A phenylalanine on a helix of the bacterial UPF0145 protein CTC_01500 lay beneath the CDR2 loop of a designed nanobody, its ring surrounded by binder side chains. That picture, like every structure and outcome here, came from computation and was never checked by experiment.

Target sequence: MILSNLSYIDNKELETINIVEGVCVFSKNVGKDIMASFKNVVGGEIKSYSEMVRDVKDTAVKKMVEEAKNLGADAVINIRYAMTSMSQGSTLAVIVSGTAVKVKGE

Starting nanobody: QVQLVESGGGLVQPGGRLRLSCAASGFTEDILAMQWYRQSPGTERELVAAIMISSGRTDYGDSVKGRFTISRDNAKTTVYLEMNSLKPEDTATYYCSAILPQGKYWGRGTQVTVSS

Predicted starting complex, target first:
């Protein structure tokens, strides 16, 4: 699955299928449990938060890619990320969206 | 209901090996991470190994690093613990756990005994 934040793929003609999205929502306590499980991170506490954010983002991306695959897409373009909080900061969400497309002639 | 079922425990001689499995089912949200813990009588549970399900990133407790390997299947619903060079101090009940967006879940455990 090709992933891009551009509206095109070099030298490819694309057919638009649909918007696709992935959402990962987690509580503060879940975040603490994840951090406690991966303490051997070189670079200390700030690197540990970076790795957790990356892992949670990857979960949201996986869900978006699964949606695109179920639609028969070859790629997802126009990828955008957002992060927000709910419940007075006790719940965090990572949202990813993009456009599922088919590469013509493939 | 979220269920975690451990298997693969048993009796093994020192220096031996075992492979534990943990099958997850009954979940409606993605599993974020899975872990192995162990507990001997009179001690607190200790983290043995962890894996982020999406990325495959792993970490290990100091006492098992280099001897144990956590992995996941392609469906990412089953995790394994390959235990090599087993020692008597590895004797414990091994518990699988899973971290989902709404919380943490535990299996019932499987016994590993390392003895002559």
């Amino acid at each position: 699955m090709i992933l891009s934040n551009l509206s095109y793929i070099d030298n490819k003609e694309l057919e638009t299928i649909n918007i696709v999205e992935g959402v990962c929502v987690f509580s503060k306590n879940v975040g603490k449990d994840i951090m406690a499980s991966f303490k051997n991170v070189v670079g200390g506490e700030i690197k540990s938060y970076s790795e957790m954010v990356r892992d949670v983002k990857d979960t949201a991306v996986k869900k978006m890619v699964e949606e695109a695959k179920n639609l028969g897409a070859d790629a997802v373009i126009n990828i955008r990320y957002a992060m927000t909080s709910m419940s007075q900061g006790s719940t965090l969400a990572v949202i990813v969206s993009g456009t599922a497309v088919k590469v013509k002639g493939e | 209901q979220v269920q975690l079922v451990e298997s693969g425990g048993g009796l093994v001689q020192p220096g031996g090996r075992l492979r534990l499995s943990c099958a997850a089912s009954g979940f409606t949200e993605d599993i974020l991470a899975m872990q192995w813990y162990r507990q001997s009588p009179g001690t607190e549970r200790e983290l043995v190994a962890a894996i982020m399900i999406s990325s495959g990133r792993t970490d290990y407790g100091d006492s098992v690093k280099g001897r144990f390997t956590i992995s996941r299947d392609n469906a990412k619903t089953t995790v394994y613990l390959e235990m090599n060079s087993l020692k008597p101090e590895d004797t414990a009940t091994y518990y699988c756990s899973a971290i989902l967006p709404q919380g943490k879940y535990w299996g019932r455990g499987t016994q590993v005994t390392v003895s002559s």

The phenylalanine was the target's Phe38, with residues numbered sequentially along each chain rather than by an antibody scheme. Each mutant was built on the best design so far, the incumbent, and compared with it.

The first mutant paired A50M with I51L in CDR2 and was predicted to be severely damaging. The binder's Ala50 had rested against target Ser37 and Phe38, while Ile51 only grazed the ring. The mutant could not be placed reliably on the target. Methionine may have been too long for the space, though neither replacement was tested alone.

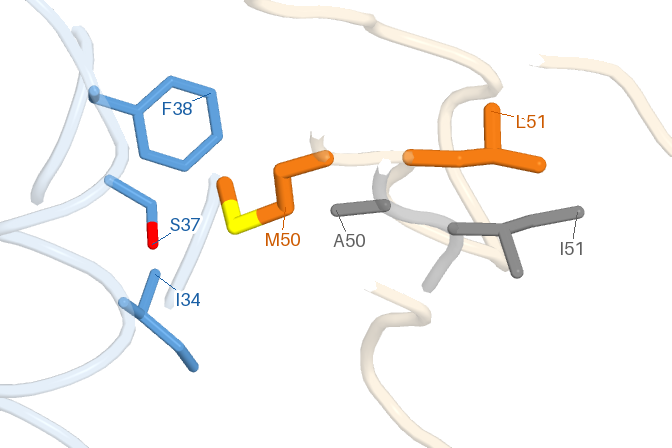
A50M and I51L beside target Ile34, Ser37 and Phe38, with old side chains in gray, new ones in orange and target residues in blue. Only one of the repeated predictions is pictured each time, with dashes for its possible hydrogen bonds; a bond that most other predictions lack is treated as absent in the text.

For L32N in CDR1, the predicted effect was strongly positive. Leucine had touched target Ile34 and Thr59, whereas asparagine lay against the target's Met52. CDR2 shifted too: binder Ser54 took over the hydrogen bond to target Asp55 from Ser55, which now bonded to target Glu51. The smaller side chain may have let the nanobody settle differently, and this mutant became the incumbent.

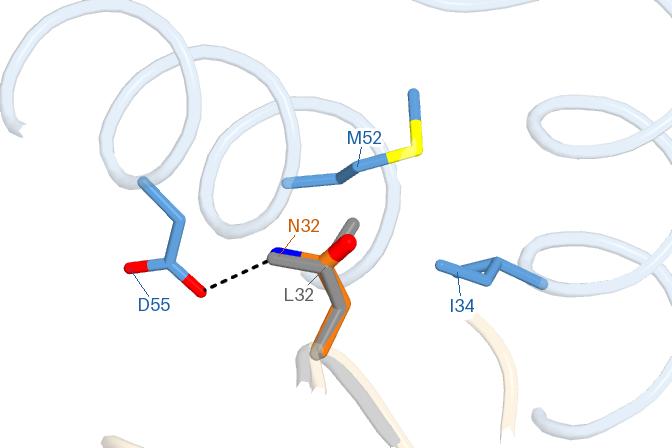
L32N near target Ile34, Met52 and Asp55, with the old binder laid onto the new pose.

D59M, in CDR2, was predicted to be highly damaging. The binder's Asp59 had nestled against target Phe38, Asn40 and Val41, hydrogen bonding to the backbone of Lys39, Asn40 and Val41. Methionine cannot stand in for a carboxylate that gathers backbone NH groups, which probably explains why no dependable pose emerged.

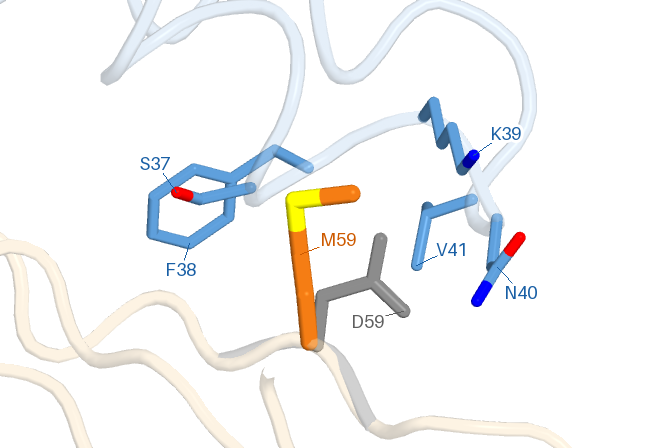
D59M beside target residues Ser37 through Val41, with the mutant laid onto the earlier design's pose.

Next door, T58N was predicted to be tolerated, with essentially no change. Threonine and asparagine alike only brushed target Phe38 and Val41, so this exchange of small polar side chains apparently had little to act on. The incumbent kept Thr58.

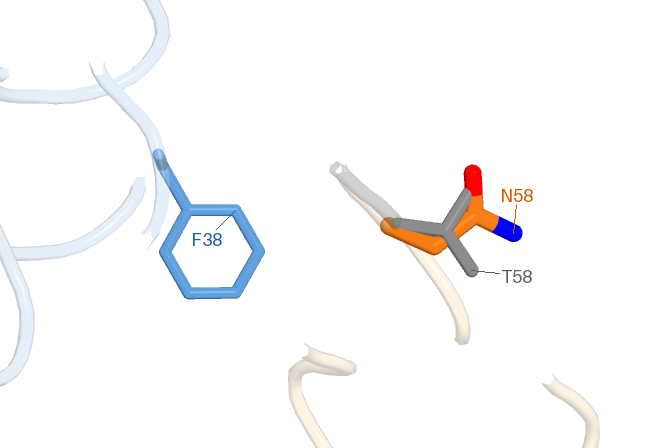
T58N next to target Phe38.

Combining A50E and I51T in CDR2 had a strongly negative predicted effect. Binder Ala50 had sat against target Ser37 and Phe38, with Ile51 at the fringe, and the mutant had no convincing pose. Burying a charged glutamate beside an aromatic ring would be costly, but threonine might also have disturbed the nanobody's own packing.

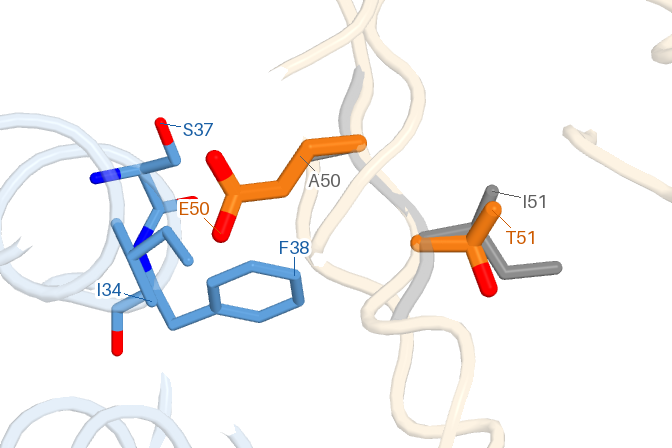
A50E and I51T near target Ile34, Ser37 and Phe38, with the mutant laid onto the earlier design's pose.

M52F, in the binder's CDR2, was predicted to be very damaging. Its methionine had fitted among target Ile34, Phe38, Ser48 and Glu51, and with phenylalanine the complex became uncertain. A rigid ring probably could not follow the contours that a flexible chain had filled.

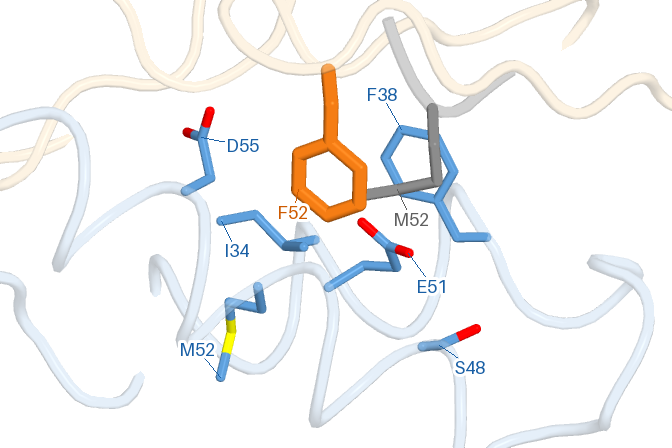
Binder M52F among target Ile34, Phe38, Ser48, Glu51, Met52 and Asp55.

In CDR3, the predicted effect of I99L was sharply negative. Binder Ile99 had leaned on Val30, Asp33 and Ile34 of the target helix, but the leucine mutant found no clear placement. The two residues share their size and hydrophobic character, so the position of the branch seems to have mattered.

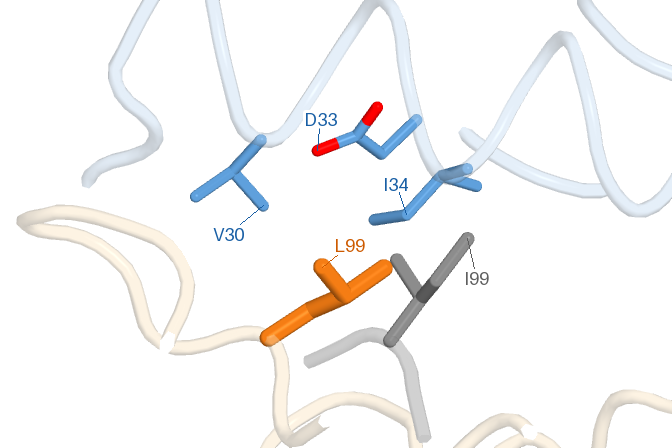
I99L beside target Val30, Asp33 and Ile34.

D30V in CDR1 and R57F in CDR2 were together predicted to be advantageous. Binder Asp30 had formed a salt bridge with target Lys62, while valine only skimmed Asp55 and Thr59. Binder Arg57 had touched target Lys47, hydrogen bonded to Ser48 and paired with the charge of Glu51. Phenylalanine instead lay against Phe38, Val41, Gly44 and Lys47. This nonpolar packing plausibly outweighed the lost salt bridges, although the credit cannot be assigned to either replacement. Both were carried forward.

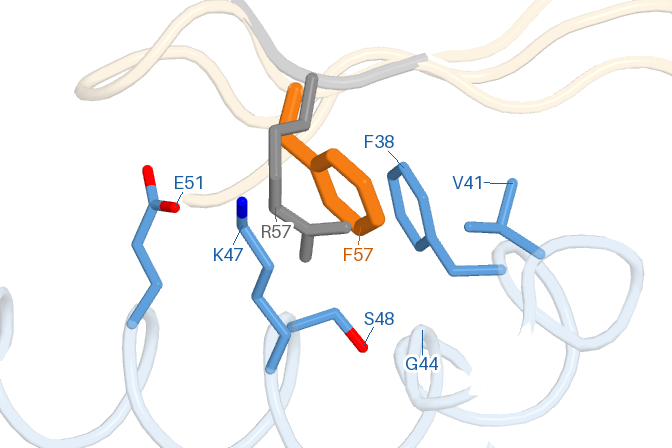
R57F among target Phe38, Val41, Gly44, Lys47, Ser48 and Glu51.

The CDR2 replacement S54N was neutral in the prediction. Asparagine preserved serine's hydrogen bond to target Asp55 and added some packing against the same residue. Either small donor seemed sufficient, and Ser54 stayed.

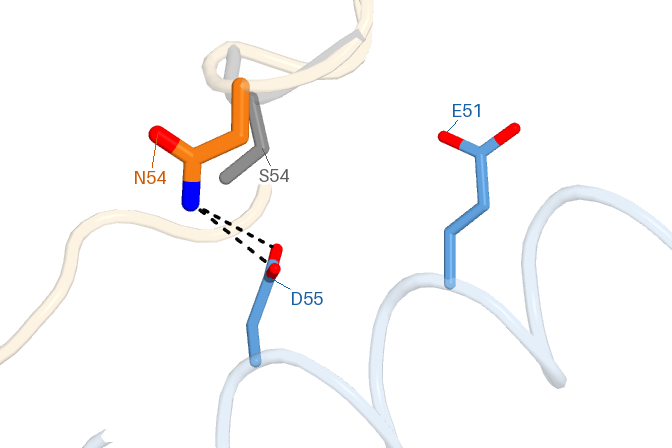
S54N near target Glu51 and Asp55.

A33V in CDR1 was predicted to be damaging. Alanine had made no consistent contact with the target, whereas valine reached Ile34 and Phe38. Meanwhile the binder's Met52 lost its contact with target Ile34, suggesting that the added bulk intruded on a neighbor's packing.

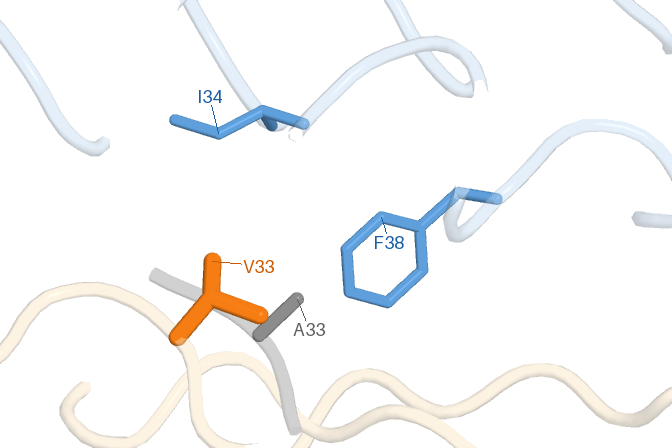
A33V beside target Ile34 and Phe38.

With M52K in the binder's CDR2, the predicted effect was heavily negative. Methionine's contacts with target Ile34, Phe38, Ser48 and Glu51 gave way to an unreliable pose. Lysine is flexible too, but even with Glu51 nearby, its charge was probably unwelcome in a partly hydrophobic hollow. Alongside M52F, this suggested a need for a side chain both pliable and nonpolar.

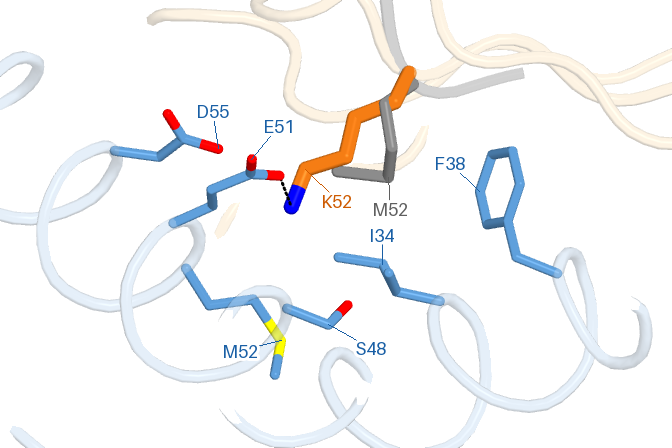
Binder M52K among target Ile34, Phe38, Ser48, Glu51, Met52 and Asp55.

Back in CDR1, N32V was predicted to be advantageous. Valine kept asparagine's contact with the target's Met52 and added one with Ile34. The original leucine had also been hydrophobic, so greasiness alone could not be the explanation. More likely the position favored a compact side chain first and a nonpolar one second. Val32 joined the incumbent.

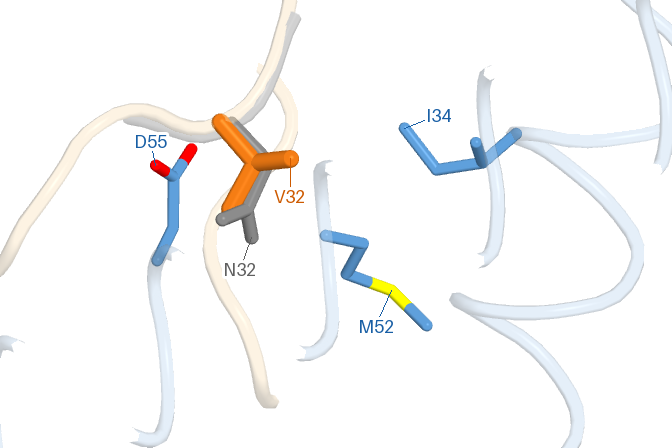
N32V near target Ile34, Met52 and Asp55.

Q102V, in CDR3, was predicted to be tolerated, leaving matters about where they stood. Glutamine had made glancing contact with target Val25, Ser27 and Val30, and valine sat more closely against Val25 and Phe26 on the strand. The extra packing brought no evident benefit, and the replacement was not kept.

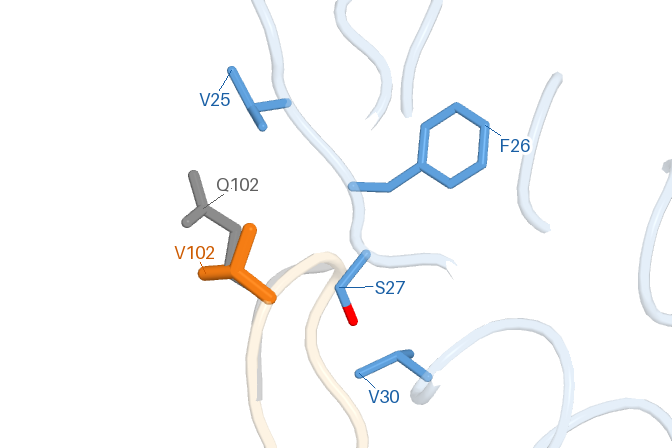
Q102V beside target Val25, Phe26, Ser27 and Val30.

One residue earlier, P101V had a negative predicted effect. Valine retained proline's packing against target Phe26 and Val56 and its backbone hydrogen bond with Ser27, and it also reached Cys24. Elsewhere, however, binder Ser54 lost its hydrogen bond to target Asp55. Proline's restraint on CDR3 may have been worth more than the added contact.

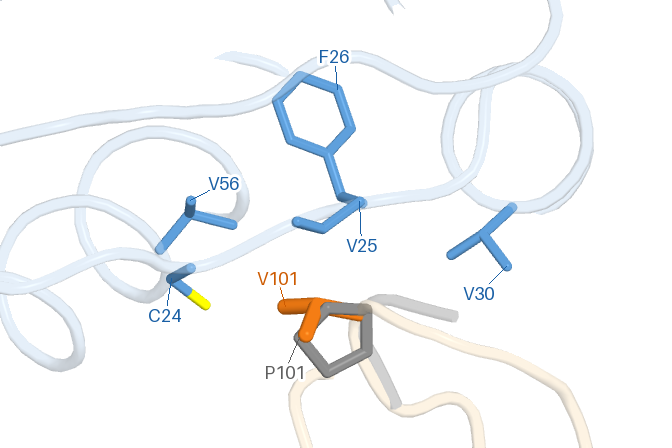
P101V among target Cys24, Val25, Phe26, Val30 and Val56.

The G103P mutant, also in CDR3, was predicted to be severely damaging. Glycine had scarcely reached target Val30, and proline made no lasting contact, while binder Ala33 and Ala50 picked up target Phe38 and Ser37, respectively. These contacts did not explain so large a loss. Perhaps the loop needed a backbone shape that proline cannot adopt.

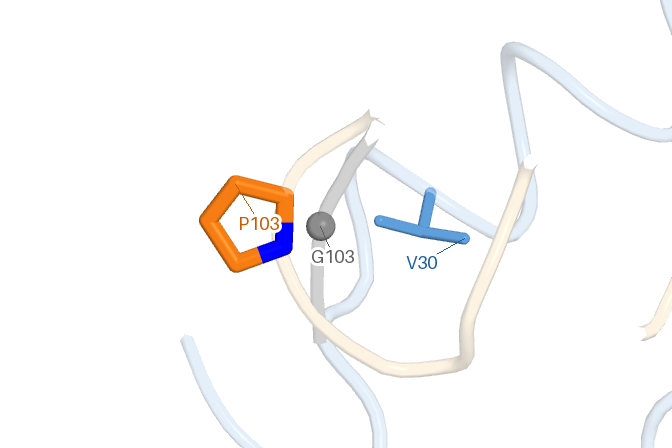
G103P near target Val30.

For I31H in CDR1, the predicted effect was strongly negative. Neither isoleucine nor histidine touched the target consistently, so the interface offered no explanation. Ile31 may have supported its loop from within the nanobody.

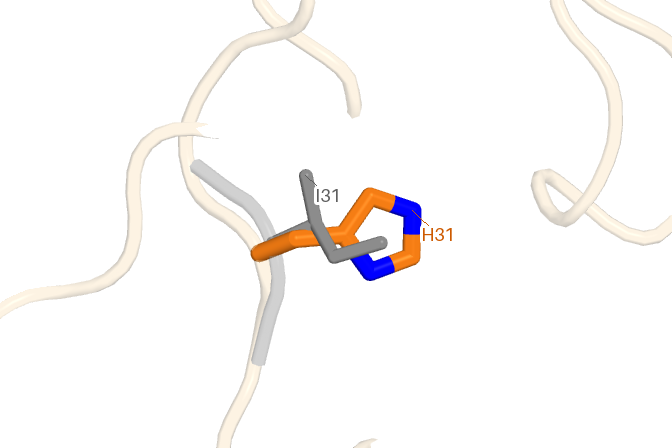
I31H, with no target residue close enough to be drawn.

The best design overall was the incumbent produced by N32V. It differed from the start by D30V, L32V and R57F, and their combined predicted effect was strongly positive.

Final nanobody: QVQLVESGGGLVQPGGRLRLSCAASGFTEVIVAMQWYRQSPGTERELVAAIMISSGFTDYGDSVKGRFTISRDNAKTTVYLEMNSLKPEDTATYYCSAILPQGKYWGRGTQVTVSS

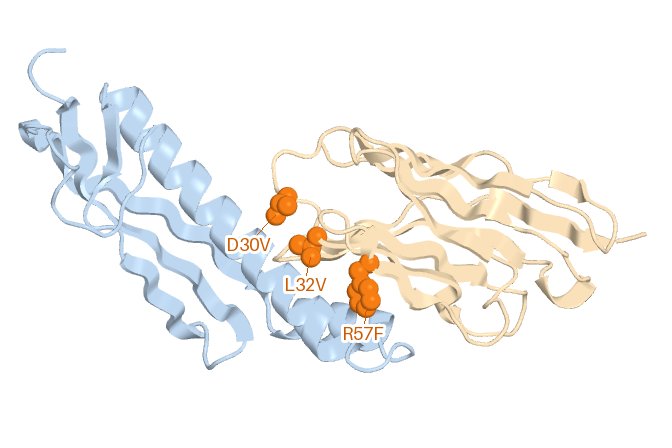
The whole final complex, with the target in pale blue, the binder in pale orange and side chains that differ from the start as orange spheres.

The predictions favored a binder that surrounded the target's Phe38 and Ile34 with closely fitted nonpolar side chains: a compact valine at binder position 32, a flexible methionine at 52 and a beta-branched isoleucine at 99. A small residue at 50 and an aromatic one at 57 also appeared to suit the site, although both were changed only in pairs.

Polar contacts framed that core. Binder Asp59 held the backbone of the target's Lys39 to Val41 loop, and small hydrogen bond donors at binder positions 54 and 55 met target Asp55 and Glu51. Binder Gln35 and the backbone of Tyr60, neither of them varied, bonded to target Ser37 and Asn40, while binder Pro101 lay along the target strand at Phe26 and Ser27.

The predictions argued against a ring or a positive charge at binder position 52, extra bulk at 33 and probably 50, and loss of the carboxylate at 59. They also favored leaving Ile31, Pro101 and Gly103 in place, likely because those residues shaped the loops that presented everything else to the target.